# Side-chain swaps in a minibinder against Imm1

The binder covered a surface built mostly from β-strands on the immunity protein Imm1 of Gammaproteobacteria. Methionine, valine and tyrosine side chains lay there beside an exposed strand edge and a cluster of aspartates.

Target sequence: MNTILGGYILDADSVRQQLPAVFDPNYSTIMNVLSSLKEANGVIGLRCQPEPEAGPYELMLYSDDGNFLLMLNEFDEDGDSSVRSINKSGSDSSLISILGDLYSAKSITRDFQLVCSIFKAFAATGNVSELLMN

Starting binder, 63 residues: EWRLKNDGKRYTARLVGPNKIVVVDDDDEDDAIVFYLSDDDDDDDPFSIRSLLGKILYLLRDR

The binder's Arg3 and Lys5 paired their backbones with target Ser81 and, with its Arg10, formed salt bridges to the cluster of target Asp76, Asp78 and Asp80. Its helix lay across the strands. All structures and effects on binding described here were computed, and none was measured.

## Round 1: Ser51 to Thr, Tyr58 to Met

In the binder's helix, Ser51 touched target Met60, while Tyr58 lay against target Met71 and Tyr103 and hydrogen-bonded to Ser107 and the Ser104 backbone. Predicted affinity rose sharply, and this pair became the running best.

Thr51 added a hydrogen bond to target Glu58. Met58 gave up the tyrosine's hydrogen bonds and settled among target Met71, Val83, Ser85 and Tyr103, the last now also touched by binder Leu59. A flexible nonpolar chain may have fitted this patch better, although either swap could have contributed.

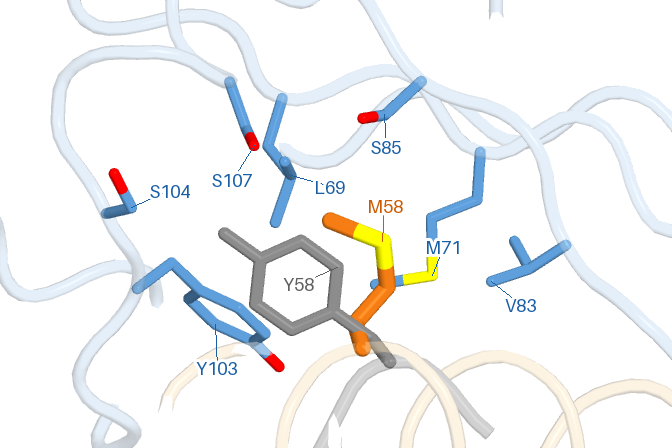
Binder Tyr58 (gray) to Met (orange), with target Met71, Val83, Tyr103 and neighbors in blue. Here and below, any dashes link polar atoms that lie close in one sampled model; the description keeps to bonds found in a majority of the models.

## Round 2: Asp44 to Glu, Phe47 to Trp

The binder's loop residue Asp44 formed a salt bridge with target Arg16, and its helical Phe47 rested on target Val43 and Met60. The prediction hardly moved, so the running best stood. Glu44 lost the bridge and Trp47 only grazed target Arg47, suggesting that neither original contact was essential.

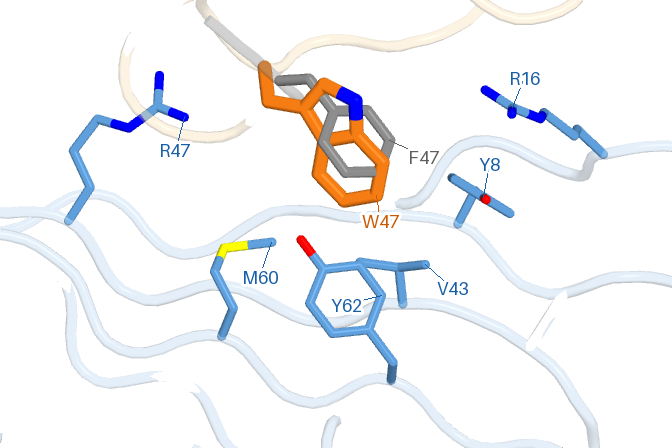
Phe47 to Trp, with target Val43, Arg47 and Met60.

## Round 3: Arg50 to Met, Leu57 to Asn

From the helix, Arg50 formed a salt bridge with target Glu51 and leaned on Tyr57 and Phe75; binder Leu57 covered target Ser81, Ser82 and Val83. The variant came out level in the prediction and was set aside. Met50 kept the aromatic contacts, and Asn57 hydrogen-bonded to target Ser81, perhaps offsetting the lost bridge.

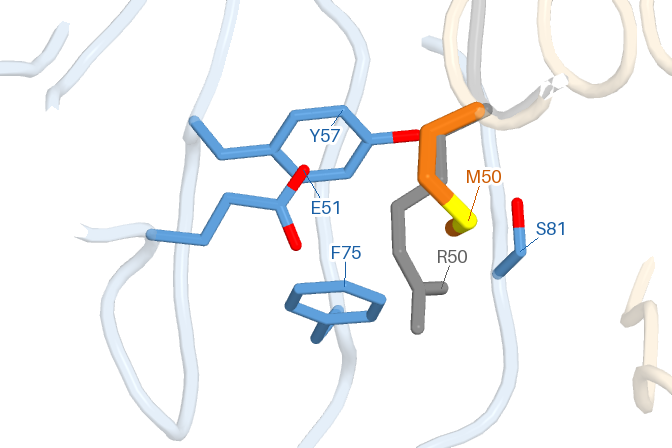
Arg50 to Met, with target Glu51, Tyr57 and Phe75.

## Round 4: Glu1 to Met, Phe47 to Ala

The binder's terminal Glu1 had no lasting partner, while Phe47 still lay on target Val43 and Met60. These swaps were predicted to improve binding and were carried forward.

Met1 remained free, Ala47 touched target Arg47, and binder Asp40 settled against target Arg16, while binder Lys55 lost a salt bridge to target Asp101. The ring was apparently dispensable, but the gain could not be assigned to either swap.

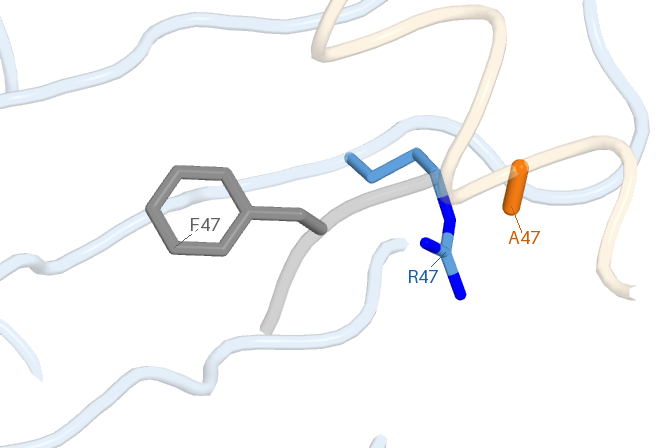
Phe47 to Ala beside target Arg47, with the old binder laid onto the new pose.

## Round 5: Leu57 to Glu, Asp62 to Asn

Leu57 covered target Ser81 to Val83, and Asp62, near the end of the binder's helix, hydrogen-bonded to the backbone of target Ser104. The pair was computed to be unfavorable and was dropped. Glu57 bonded to the target backbone at Ser82, and Asn62 at Leu102. Partly burying a carboxylate against target Val83 may have cost more than its hydrogen bond returned.

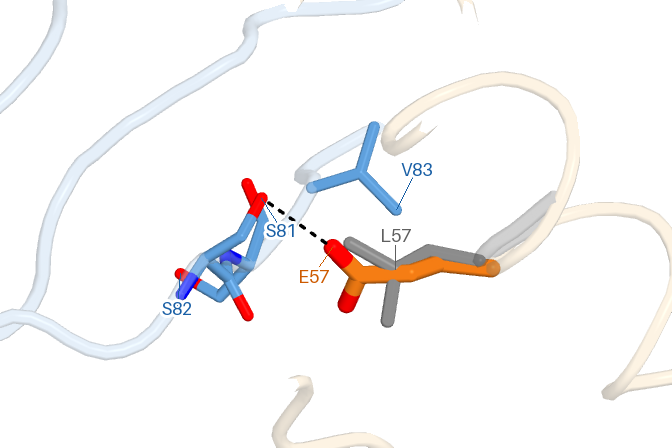
Leu57 to Glu, with target Ser81, Ser82 and Val83.

## Round 6: Leu4 to Phe

Leu4, in the binder's first strand, only brushed target Asp80 and Ser81. Predicted affinity fell steeply, and leucine stayed. Phe4 pressed against target Ser81, and binder Lys5 lost its backbone hydrogen bond to that residue, though it gained a salt bridge to target Asp80. The rigid ring probably disturbed the strand pairing.

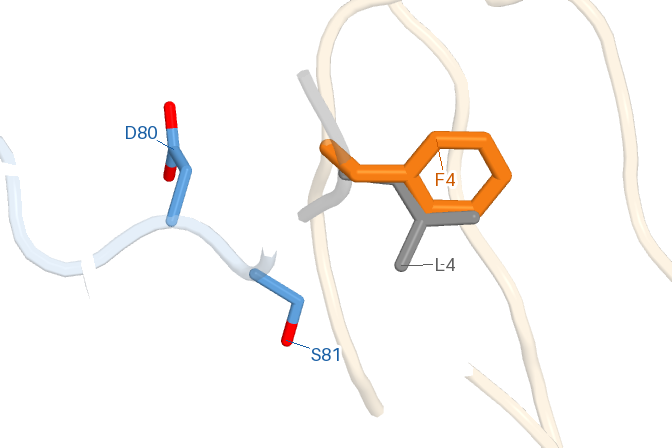
Leu4 to Phe, with target Asp80 and Ser81.

## Round 7: Asp40 to Asn, Leu57 to Glu

Asp40, in a binder loop, formed a salt bridge with target Arg16, and Leu57 lay along target Ser81 to Val83. By the model, this variant was far less likely to bind, and it was discarded. Neutral Asn40 scarcely reached the arginine, while Glu57 sat much as in round 5. The steeper decline suggested that losing the bridge added to the cost of glutamate.

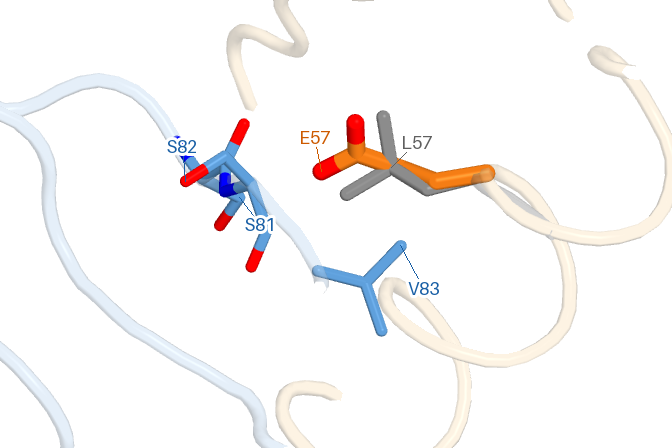
Leu57 to Glu, with target Ser81, Ser82 and Val83.

## Round 8: Lys55 to Gly, Asp62 to Asn

Lys55, in the helix, rested on target Tyr62 and Met71, and binder Asp62 held target Ser104. Predicted binding was essentially unchanged, and neither swap was kept. Gly55 made only glancing contacts, and Asn62 again bonded to the backbone of target Leu102. Its apparent harmlessness here pointed to Glu57 as the liability in round 5.

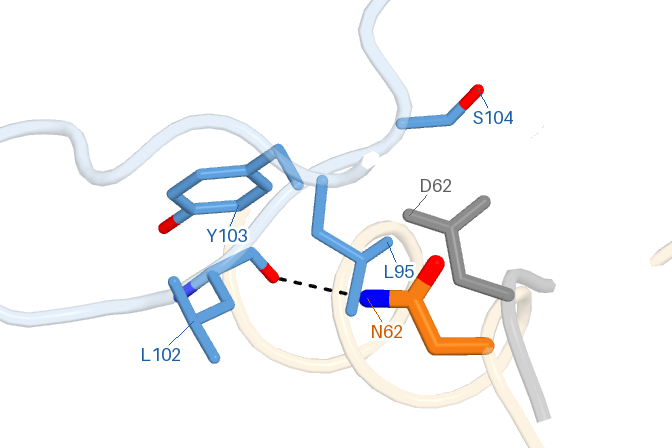
Asp62 to Asn, with target Leu102, Tyr103 and Ser104.

## Round 9: Asp62 to Ile

Binder Asp62, the partner of target Ser104, was next replaced alone. The swap was computed to be neutral, leaving the running best in place. Ile62 lay against target Leu95, Leu102 and Ser104, so nonpolar contact may have compensated for the missing hydrogen bond.

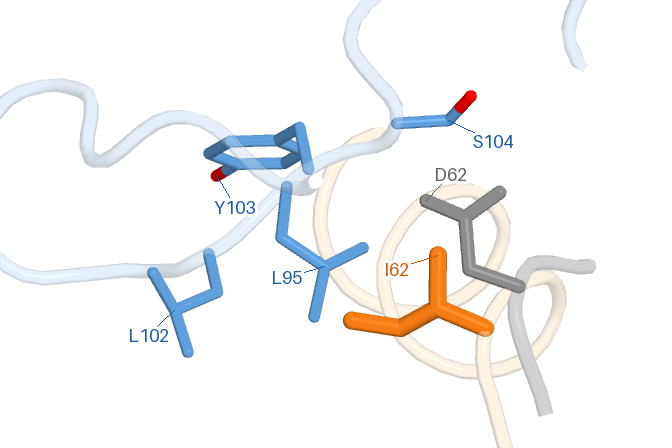
Asp62 to Ile, with target Leu95, Leu102 and Ser104.

## Round 10: Leu4 to Met

The strand residue Leu4, in light contact with target Asp80 and Ser81, became methionine. Predicted affinity held steady, and leucine was retained. Met4 touched the same residues just as lightly and the strand pairing survived, consistent with room for a flexible chain where a ring had fitted poorly.

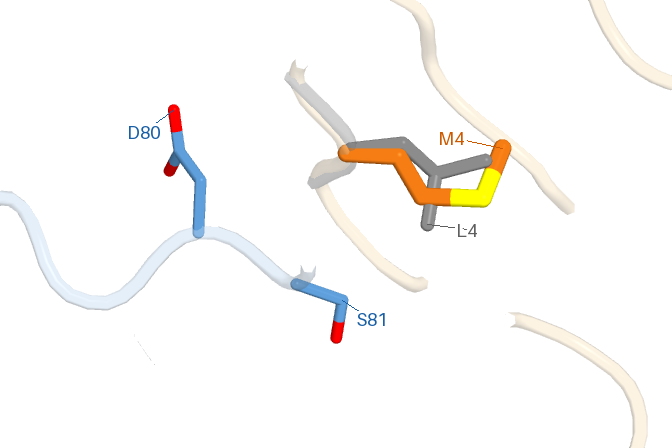
Leu4 to Met, with target Asp80 and Ser81.

## Round 11: Met58 to Tyr, Asp62 to Asn

Met58 sat among target Met71, Val83, Ser85 and Tyr103, with binder Asp62 on target Ser104. The variant came out behind in the prediction and was not adopted.

Tyr58 regained its original hydrogen bonds but did not reach target Val83, binder Leu59 left target Tyr103, and Asn62 only skimmed target Ser104. Since position 62 had tolerated change, tyrosine was the likelier cause, implying that nonpolar fit outweighed hydrogen bonding here.

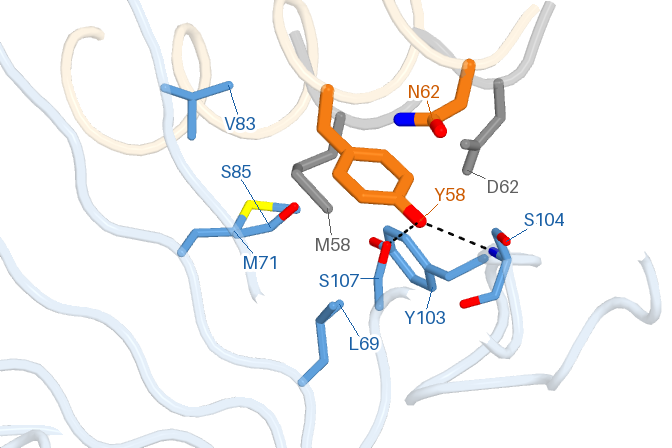
Met58 to Tyr and Asp62 to Asn, with target Met71, Val83, Tyr103, Ser104 and Ser107.

## Round 12: Arg50 to Tyr, Thr51 to Asn

Arg50 engaged target Glu51, Tyr57 and Phe75, and its helical neighbor Thr51 met target Glu58 and Met60. The swaps were predicted to impair binding and were dropped. Tyr50 kept only target Tyr57, and Asn51 only target Met60. The salt bridge had seemed expendable in round 3, so losing contacts such as those with target Phe75 and Glu58 probably mattered more.

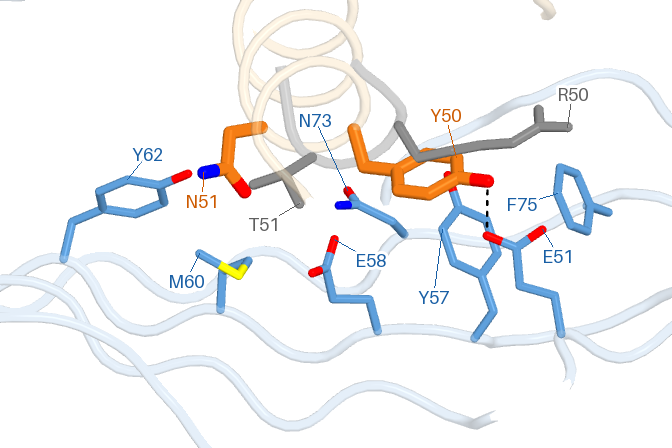
Arg50 to Tyr and Thr51 to Asn, with target Glu51, Tyr57, Glu58, Met60 and Phe75.

## Round 13: Asp43 to Ser

Asp43, in an acidic binder loop, had no persistent contact with the target. The swap was computed to be favorable and entered the running best. Ser43 found no partner either, though binder Asp40 shifted its packing from target Arg16 to Tyr8 while keeping the salt bridge. The contacts did not clearly explain the gain; reduced repulsion within the loop was one possibility.

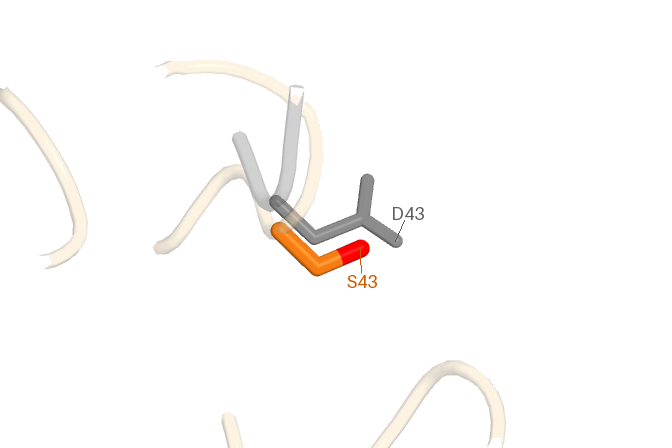
Asp43 to Ser, with no target residue near enough to draw.

## Round 14: Lys55 to Gln, Met58 to Ala

Both helix residues touched target Met71, with Lys55 also on target Tyr62 and Met58 on target Val83, Ser85 and Tyr103. The variant fell far behind in the prediction and was discarded. It could not be placed reliably, so its contacts were unknown. Because glycine had been tolerated at position 55, shortening Met58 was the more plausible cause.

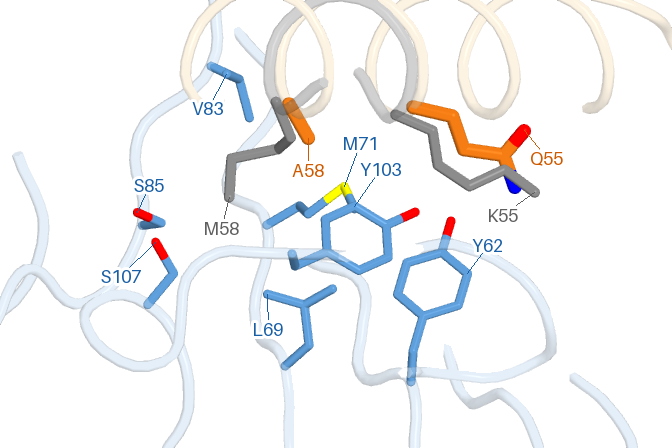
Met58 to Ala and Lys55 to Gln, laid onto the earlier design's pose, with target Tyr62, Met71, Val83 and Tyr103.

## Round 15: Asp62 to Gln

Binder Asp62 still bonded to the backbone of target Ser104. By the model, the glutamine variant was about as likely to bind, and aspartate stayed. Gln62 preserved that bond and also touched target Tyr103, again suggesting that a negative charge was unnecessary here.

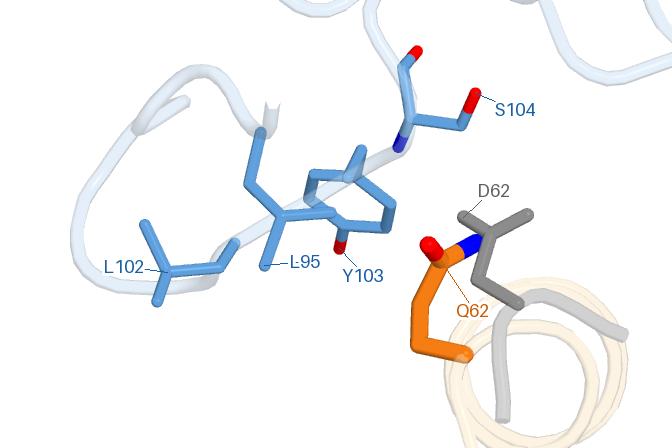
Asp62 to Gln, with target Tyr103 and Ser104.

## Round 16: Leu4 to Gln, Met58 to Trp

Leu4 grazed target Asp80 and Ser81, while binder Met58 filled the patch around target Met71. Predicted affinity dropped heavily, and neither swap was kept. No dependable binding arrangement emerged. Tryptophan may have been too bulky for the patch, but position 4 had also proved sensitive, so the cause remained open.

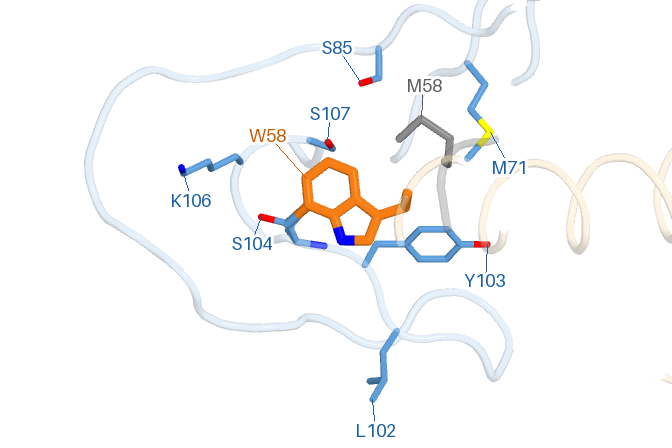
Met58 to Trp, with target Met71, Ser85 and Tyr103.

## The resulting design

The best design overall came from round 13 and stood far ahead of the start in the prediction. It carried Glu1 to Met, Asp43 to Ser, Phe47 to Ala, Ser51 to Thr and Tyr58 to Met.

Final binder: MWRLKNDGKRYTARLVGPNKIVVVDDDDEDDAIVFYLSDDDDSDDPASIRTLLGKILMLLRDR

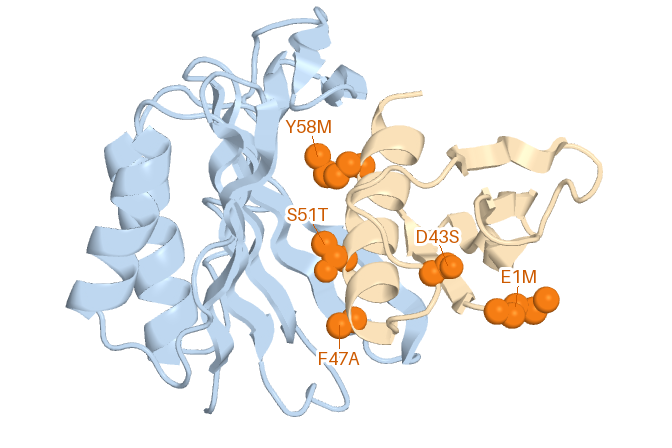
The whole final complex, with the target pale blue, the binder pale orange and side chains that differ from the start as orange spheres.

## What Imm1 wanted from a binder

The predictions favored a binder strand paired with target Ser81, with basic residues at binder positions 3, 5 and 10 facing the aspartate cluster, although these were never varied. In the helix, they favored flexible, nonpolar Met58 between target Met71, Val83 and Tyr103, an uncharged residue at 57, Thr51 bonded to target Glu58, and a long chain at 50 across target Tyr57 and Phe75. The preferred loop kept acidic Asp40 beside target Arg16 and had serine at 43. Alanine sufficed at binder position 47, and positions 55 and 62 appeared tolerant.

The clearest thing to avoid was phenylalanine at binder position 4. Paired swaps also argued, less directly, against glutamate at 57, alanine or large aromatic rings at 58, neutralizing Asp40, and combining Tyr50 with Asn51.